A binder for this site on the DUF4188 domain-containing protein from the Terrabacteria group faces a mixed chemical surface. Tryptophan, leucine and isoleucine side chains offer nonpolar area to cover, a neighbouring strand presents backbone groups for hydrogen bonding, and charged residues lie around both. The binder must displace water from the first without leaving the others short of partners.

Target sequence: MSYSIYQVELPENPEAIAFVNGFLARDRAGLIWMWKNLLWIKNTTATADGCVQLKAGICAANEVLMVSYWRSPQSLQAFFKGKFHRQMMQFVAKHPESLCLYNETYQPTASGKYSHEPQGMATIYG

Starting binder, a 65-residue miniprotein with three helices: MTHADAQREFLRRLRAAIDAGDPDGVRRSIDGFLDDLERIPDDEPEAFVEFTPEEGAAILEALSQ

The predicted pose of the binder on its target:
């Protein structure tokens, strides 16, 4: 049996970041918007310049969580300033009671080890 | 029809489409769910059904086809 332990060495000043965001629908309007737009949101994020991988999960009928990995904070910021993000925020601005968003960014602090082919951040540095 | 009934029916149709390997069936299940949601009376109480991780992953994979 062969054991594959993949280890990713972090550069001294890594620029890559992970972006965690979630949608929590609180009523029917939010639920309709979320499911109507889910494919568009996923595909636009996954193909954005600087996004190297997107992982998504659906936790409930009304909750989606996404983690995306970006080459740099500048690439993520450019995504936030783009047309897609502005269009998405129109619904949230008009119906803040219907859809909660949460957004968090994370920087790597250590190299990763994987018992499988590297994922996420490692697709940049591995 | 209640909100929970619509969500459970959606999950049922979705699981059937996934088991059949039918990505168009997955998309039709989502469209049907959206139609059902619009038909629920406005005074019906809100409810939300949890999905298993396997169900969530399968939906997203099917939508990527």
């Amino acid at each position: 049996m062969s054991y594959s332990i993949y280890q990713v060495e972090l550069p001294e000043n890594p620029e890559a970041i992970a972006f965690v965001n979630g949608f929590l629908a609180r009523d029917r309007a939010g639920l309709i918007w979320m499911w109507k737009n889910l494919l568009w949101i996923k595909n636009t994020t996954a193909t954005a310049d600087g996004c190297v991988q997107l992982k998504a999960g659906i936790c409930a009928a009304n909750e989606v969580l996404m983690v995306s990995y970006w080459r740099s904070p500048q690439s993520l910021q450019a995504f936030f300033k783009g047309k897609f993000h502005r269009q998405m925020m129109q619904f949230v601005a008009k119906h803040p009671e219907s859809l909660c968003l949460y957004n968090e960014t994370y920087q790597p602090t250590a190299s990763g080890k994987y018992s499988h082919e590297p994922q996420g951040m490692a697709t940049i540095y591995g | 029809m209640t909100h929970a009934d619509a969500q459970r029916e959606f999950l049922r149709r979705l699981r059937a489409a996934i088991d059949a390997g039918d990505p168009d069936g997955v998309r039709r299940s989502i469209d049907g769910f959206l139609d059902d949601l619009e038909r629920i009376p406005d005074d019906e109480p809100e409810a939300f059904v949890e999905f298993t991780p396997e169900e969530g992953a399968a939906i997203l994979e099917a939508l990527s086809q």

All structures and outcomes here are computed, and none rests on a measured affinity. Each round compares a variant with the parent, the best design up to that point.

## Round 1: Phe33 to Trp

Phe33, in the binder's second helix, rests against target Trp35. In this model, changing it to Trp appears to leave the binder no better or worse at binding. The larger ring also reaches target Leu31 and Ala61, but binder Gln7, Phe10 and Leu34 lose contacts, so gains and losses may cancel. The parent keeps Phe33.

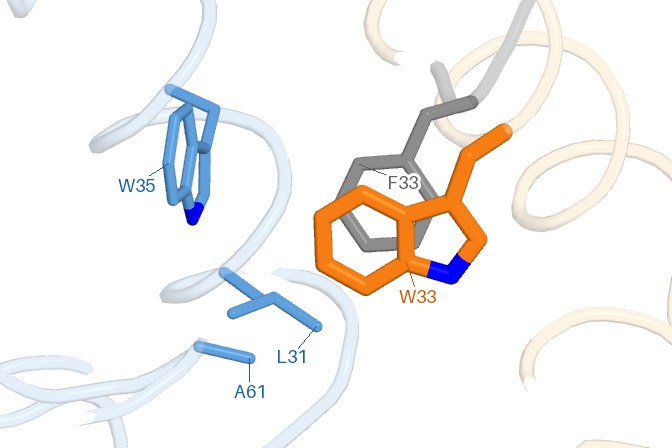
Phe33 to Trp, with the old side chain gray, the new one orange, and target Leu31, Trp35 and Ala61 blue. In every panel, a dashed line is a polar contact in that particular model; the description keeps to bonds found in a majority of the models.

## Round 2: Leu34 to Thr

Binder Leu34, next along the helix, touches target Ile32, Trp35 and Lys36. The model suggests that Thr leaves affinity about where it was. The smaller residue still meets target Ile32 and Lys36, so the lost contact with Trp35 seems dispensable at this position. Leu34 stays.

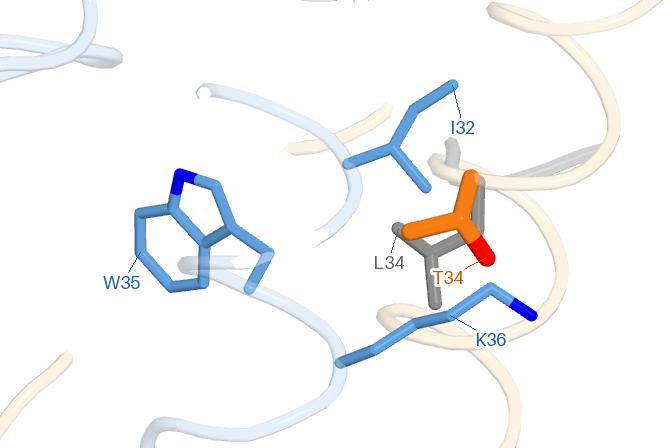
Leu34 to Thr beside target Ile32, Trp35 and Lys36.

## Round 3: Glu38 to Asp

Glu38, late in the binder's second helix, only grazes target Arg28 and Ile32. Following its replacement by Asp, the complex is predicted to be about equally stable. Asp keeps the charge and remains just as peripheral, which probably explains the indifference. The substitution is not adopted.

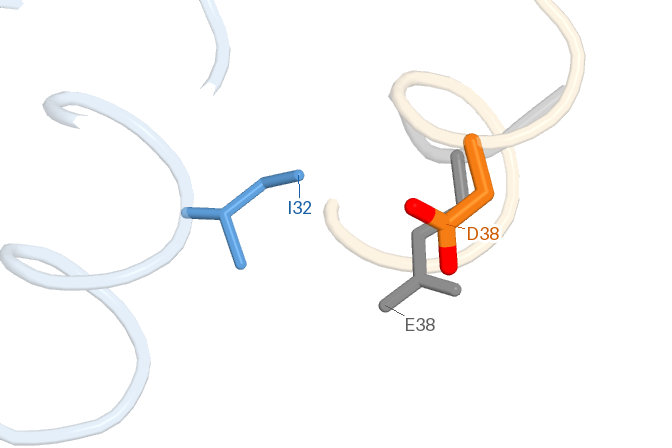
Glu38 to Asp near target Ile32.

## Round 4: Phe48 to Val and Thr52 to Tyr

In the binder's long loop, Phe48 lies against target Arg26, Leu31 and Asn62, while Thr52 has no lasting partner on the target. With Val and Tyr in their places, modelled binding holds steady. Val48 touches only target Asn62, and Tyr52 stays unengaged. Binder Leu11 gains a contact as Phe51 and Ile59 lose some. An aromatic ring at position 48 seems inessential, although neither change is tested alone. Neither is kept.

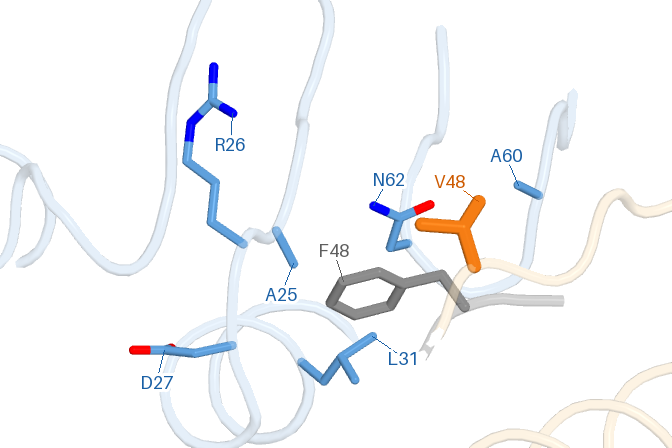
Phe48 to Val among target residues including Arg26, Leu31 and Asn62.

## Round 5: Glu50 to Lys

This substitution reverses the charge of binder Glu50, a loop residue that brushes target Cys59 and Ala60. In predicted binding, the advantage goes to the variant. Lys50 touches those residues just as lightly, so the contacts do not explain the gain. Longer-range electrostatics, perhaps involving target Glu63, is one possibility. Lys50 enters the parent.

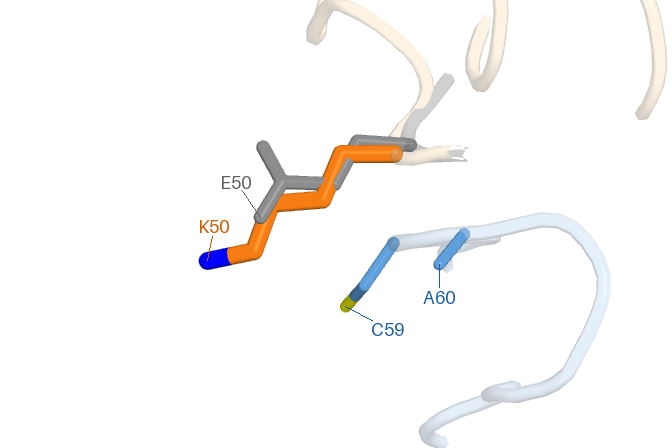
Glu50 to Lys beside target Cys59 and Ala60.

## Round 6: Gln7 to Met

Gln7, in the binder's first helix, sits against target Ala61. In this model, Met appears to make the binder worse at binding. The variant cannot be placed reliably on the target, so its contacts are unknown. Met is similar in length but lacks the polar amide, which may matter here. Gln7 remains.

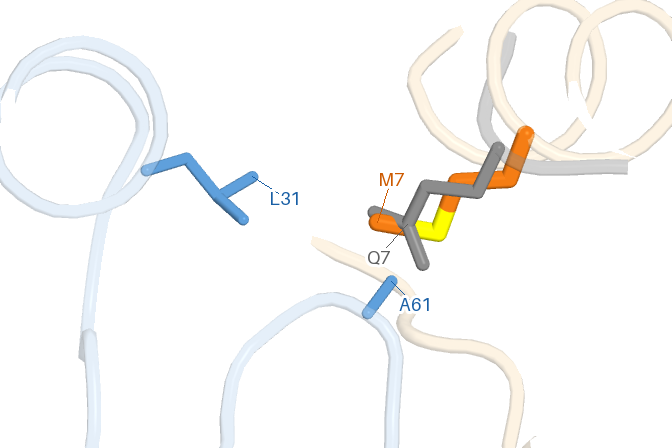
Gln7 to Met with target Leu31 and Ala61.

## Round 7: Glu46 to Val

From the binder's loop, Glu46 touches target Asp27 and hydrogen-bonds to the backbone of target Arg28. The model suggests that Val leaves affinity essentially unchanged. It keeps the first contact and forfeits the bond, which may be worth little where water can replace it. The parent retains Glu46.

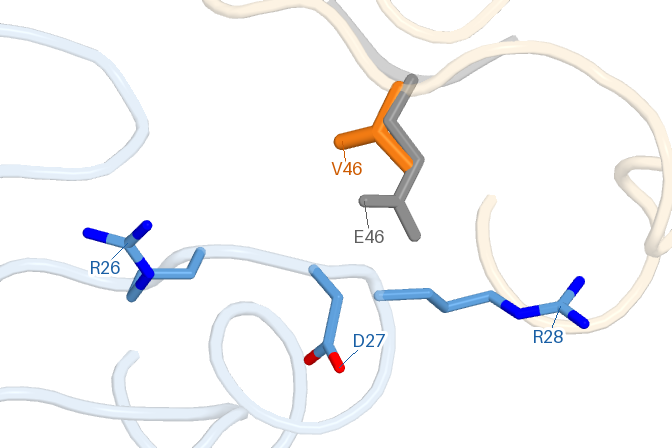
Glu46 to Val alongside target Arg26, Asp27 and Arg28.

## Round 8: Leu37 to Phe

Leu37, in the binder's second helix, contacts target Arg28, Leu31 and Ile32, and its backbone hydrogen-bonds to that arginine. After the change to Phe, the computed complex is about as stable as before. Phe37 keeps the bond but loses target Ile32. Binder Glu38 gains polar contacts, including a salt bridge to target Lys36, while binder Gln7 and Phe10 disengage. As at position 33, added bulk seems merely to redistribute contacts, and Leu37 stays.

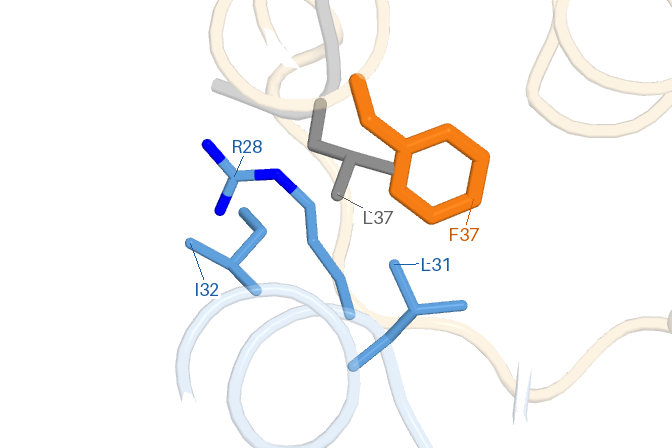
Leu37 to Phe with target Arg28, Leu31 and Ile32.

## Round 9: Phe51 to Leu

Binder loop residue Phe51 covers target Ile58, Ala60 and Ala61 and pairs backbone to backbone with target Cys59. When Leu is tried, binding rises, according to the model. Leu51 lies against target Cys59 and Ala60, and the backbone bonds from binder positions 49 and 51 drop out. Meanwhile binder Leu11, Leu14 and Ile30 reach target Ala61, Ile58 and Leu39, respectively. The smaller side chain may let the helices settle closer. Leu51 is carried forward.

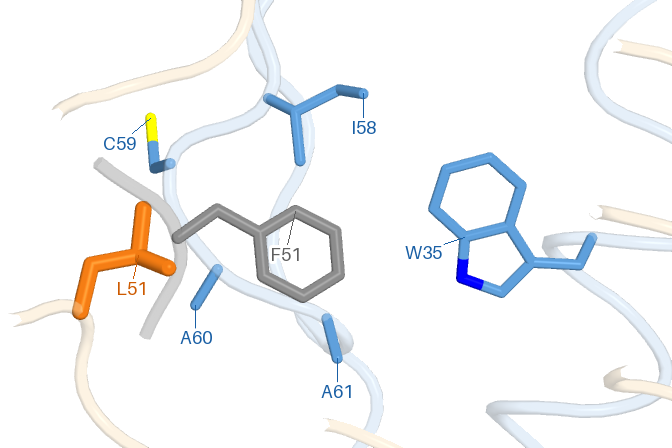
Phe51 to Leu with target Trp35 and Ile58 through Ala61.

## Round 10: Gly56 to Ser

Gly56, in the binder's third helix, makes no persistent target contact. Between the Ser variant and the parent, predicted binding favors the parent. Ser56 hydrogen-bonds to the backbone of target Ile58, and binder Val49 regains its backbone bond, but binder Leu11, Leu14 and Phe48 lose contacts. In this setting the new bonds may not repay the lost packing. The parent is unchanged.

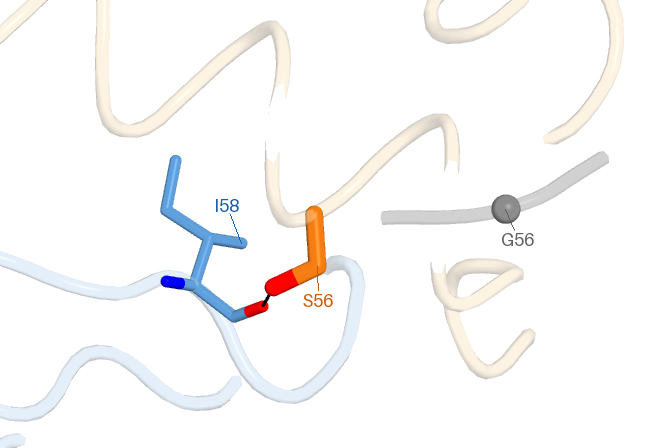
Gly56 to Ser beside target Ile58, with the old binder laid onto the new pose.

## Round 11: Leu11 to Tyr and Leu60 to Arg

Leu11 in the binder's first helix touches target Ala61, and Leu60 in its third touches target Gly57 and Ile58. In this model, the paired substitutions appear to weaken binding. Tyr11 adds contact with target Ala60 and a hydrogen bond to the backbone of target Ala61, whereas Arg60 retains only target Gly57. Placing a charge by this nonpolar patch could be costly, but the two effects cannot be separated. Both leucines stay.

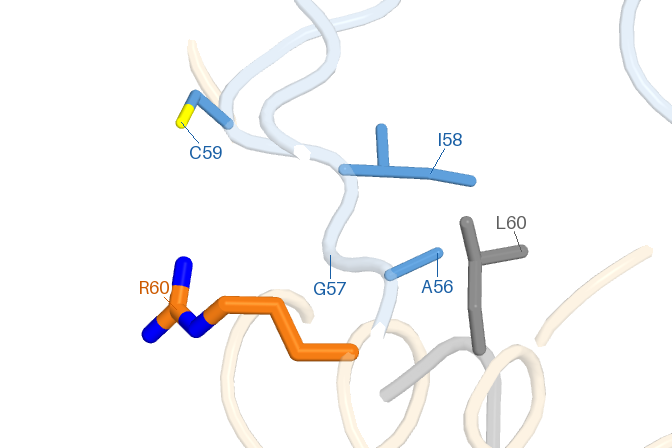
Leu60 to Arg near target Ala56 through Cys59, with the old binder laid onto the new pose.

## Round 12: Asp42 to Ala

Asp42, in the binder's loop, forms a salt bridge with target Arg28. The model suggests that Ala leaves affinity lower than before. Ala42 scarcely reaches the arginine and no other contact changes, making the lost charge pair the likely cause. Asp42 is retained.

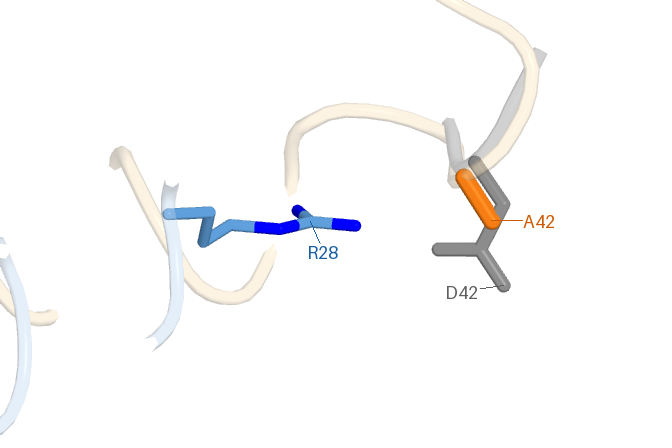
Asp42 to Ala beside target Arg28.

## Round 13: Phe10 to Leu

Phe10, in the binder's first helix, leans on target Trp35. Following the substitution to Leu, the complex is predicted to be less stable. Leu10 still meets the tryptophan, but binder Leu11, Leu14 and Phe48 lose contacts while Pro41 and Leu51 gain them. The aromatic ring may fit the indole better or help position the helix. The parent keeps Phe10.

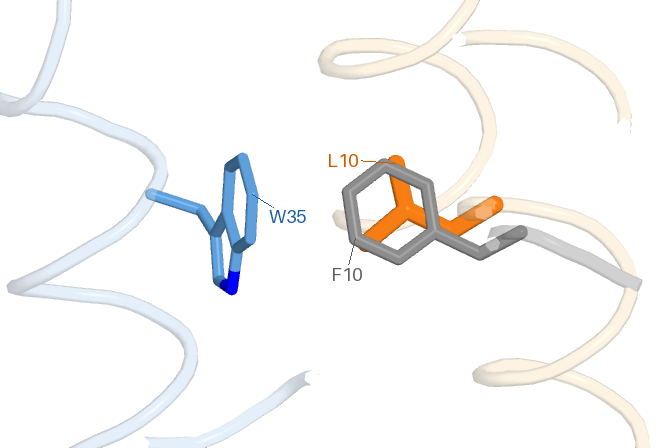
Phe10 to Leu against target Trp35.

## Round 14: Ile40 to Val

Binder Ile40, just past the second helix, hydrogen-bonds through its backbone to target Arg28. With Val in its place, modelled binding drops sharply, and no dependable arrangement of the complex emerges. Val has the same backbone, so that bond alone cannot explain the loss. The extra carbon of Ile may support the loop's shape. Ile40 stays.

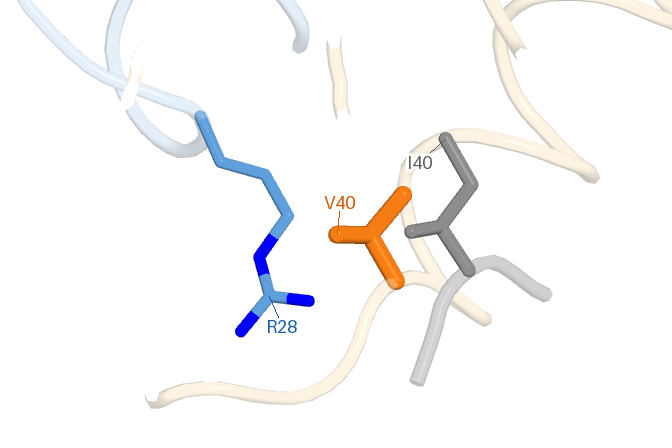
Ile40 to Val near target Arg28.

## Round 15: Ala57 to Gln

Ala57, in the binder's third helix, has no regular contact with the target. Against the Gln variant, the parent holds a large advantage in predicted binding. The variant's placement is uncertain, and the contacts offer no explanation, though a longer polar side chain might disturb the binder's own packing. Ala57 remains.

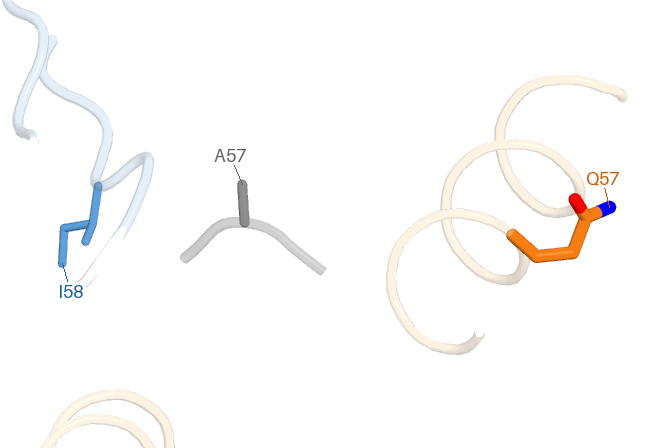
Ala57 to Gln near target Ile58, with the variant laid onto the parent's pose.

## Round 16: Phe10 to Thr and Leu34 to Trp

Binder Phe10 and Leu34 both touch target Trp35, and the leucine also meets target Ile32 and Lys36. In this model, replacing them with Thr and Trp appears to leave the binder far worse at binding. No trustworthy pose results. Losing the ring at position 10 could contribute, as in round 13, and so could crowding at position 34. Both substitutions are discarded.

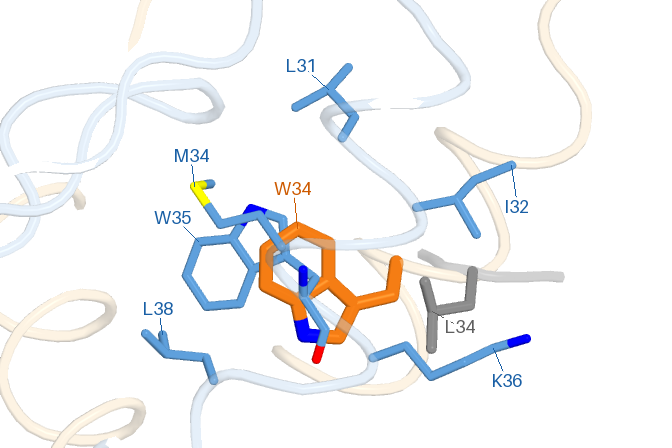
Leu34 to Trp among target residues including Ile32, Trp35 and Lys36, with the variant laid onto the parent's pose.

## Round 17: Leu14 to Phe

Leu14, in the binder's first helix, contacts target Trp35 and Ile58. The model suggests that Phe leaves affinity much lower. It cannot dock the variant with confidence, perhaps because a rigid ring does not fit where the binder meets both the target's helix and its strand. Leu14 is kept.

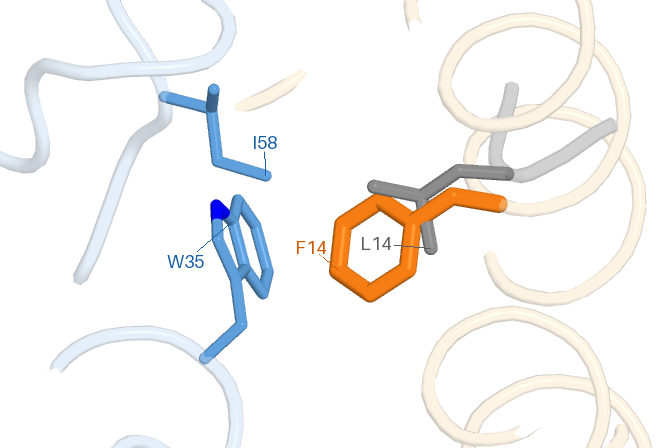
Leu14 to Phe with target Trp35 and Ile58.

## Round 18: Phe48 to Arg and Gly56 to Ser

In the parent, loop residue Phe48 touches target Arg26, Asp27, Leu31 and Asn62, while binder Gly56 has no steady partner. Following the two substitutions, the complex is predicted to be far more stable. The binder shifts, with Arg48 lying against target Ala60 and Asn62 and forming a salt bridge to target Glu63. Ser56 touches target Ile58 and bonds to its backbone. Binder His3, Glu38 and Glu46 gain contacts along target Arg26 to Arg28, while binder Leu11, Leu14 and Ile30 give up those gained in round 9.

Because Ser56 alone is unfavorable in the same parent, Arg48 makes the difference, plausibly through its new charge pair. Whether it needs Ser56 is untested. Both are carried forward.

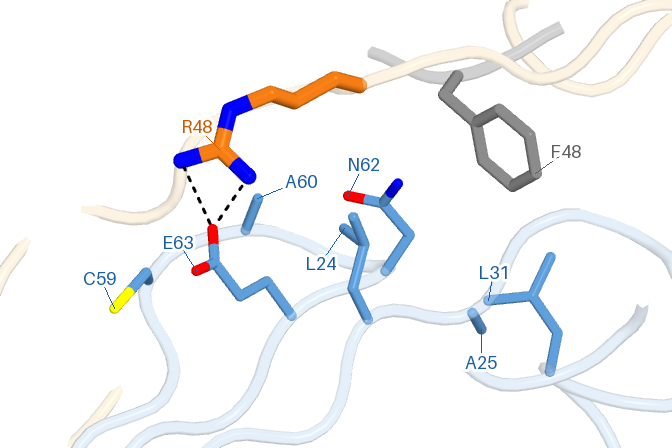
Phe48 to Arg among target residues including Ala60, Asn62 and Glu63.

## Round 19: Gln7 to Tyr and Glu46 to Gln

Binder Gln7 still touches target Ala61, and binder Glu46 now forms a salt bridge with target Arg26. When Tyr and Gln are tried together, computed binding falls. Tyr7 additionally reaches target Leu31, and Gln46 stays against the arginine without the charge pair. Binder His3 and Ile30 lose contacts, although Glu38 and Ile40 gain some with target Arg28. Either added bulk or lost charge could be responsible, and neither substitution is kept.

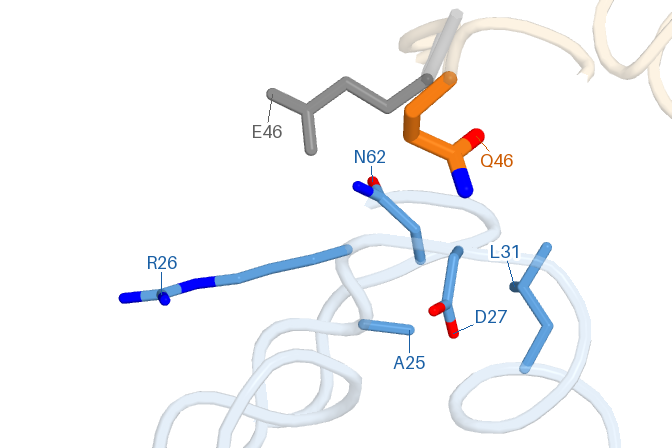
Glu46 to Gln among target residues including Arg26, Asp27 and Asn62.

## The resulting design and the target's preferences

The best design combines Phe48 to Arg, Glu50 to Lys, Phe51 to Leu and Gly56 to Ser. Its interface is modelled with confidence, and its predicted binding is far better than that of the starting design.

Final sequence: MTHADAQREFLRRLRAAIDAGDPDGVRRSIDGFLDDLERIPDDEPEARVKLTPEESAAILEALSQ

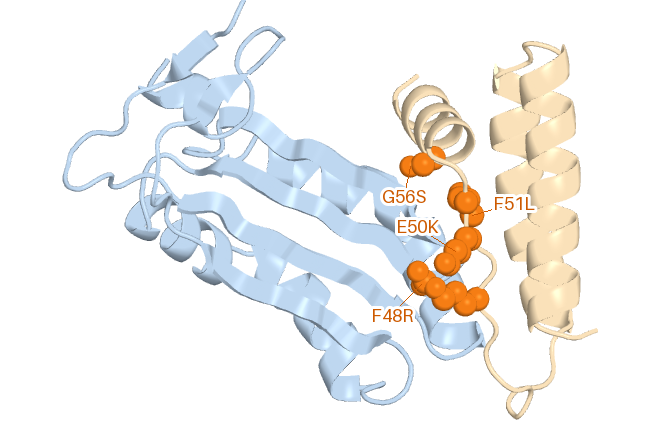
The final complex, with the target pale blue, the binder pale orange and the side chains that differ from the start as orange spheres.

The predictions favor a closely fitted nonpolar centre. Binder Phe10, Ile30, Phe33 and Ile59 surround target Trp35, binder Leu34 and Leu37 cover target Ile32, and binder Leu51 and Leu60 meet target Ile58. Phe is preferred to Leu at position 10, and Leu to Phe at positions 14 and 51. Larger rings at 33 and 37 bring no predicted gain.

Around that centre, they favor complementary charges and backbone hydrogen bonds. Binder Asp42 pairs with target Arg28, and binder Arg48 with target Glu63. Binder Glu46 pairs with target Arg26, though the value of that bridge is not isolated. Binder Val49 and Leu51 bond to the backbone of target Ala61 and Cys59. Lys is preferred to Glu at position 50, and Ser56 is supported only alongside Arg48.

The predictions argue against removing the acid at binder position 42, putting Met at 7, shortening Ile40 to Val or enlarging Ala57 to Gln. The last two show that a side chain with little apparent contact can still be important to the modelled complex.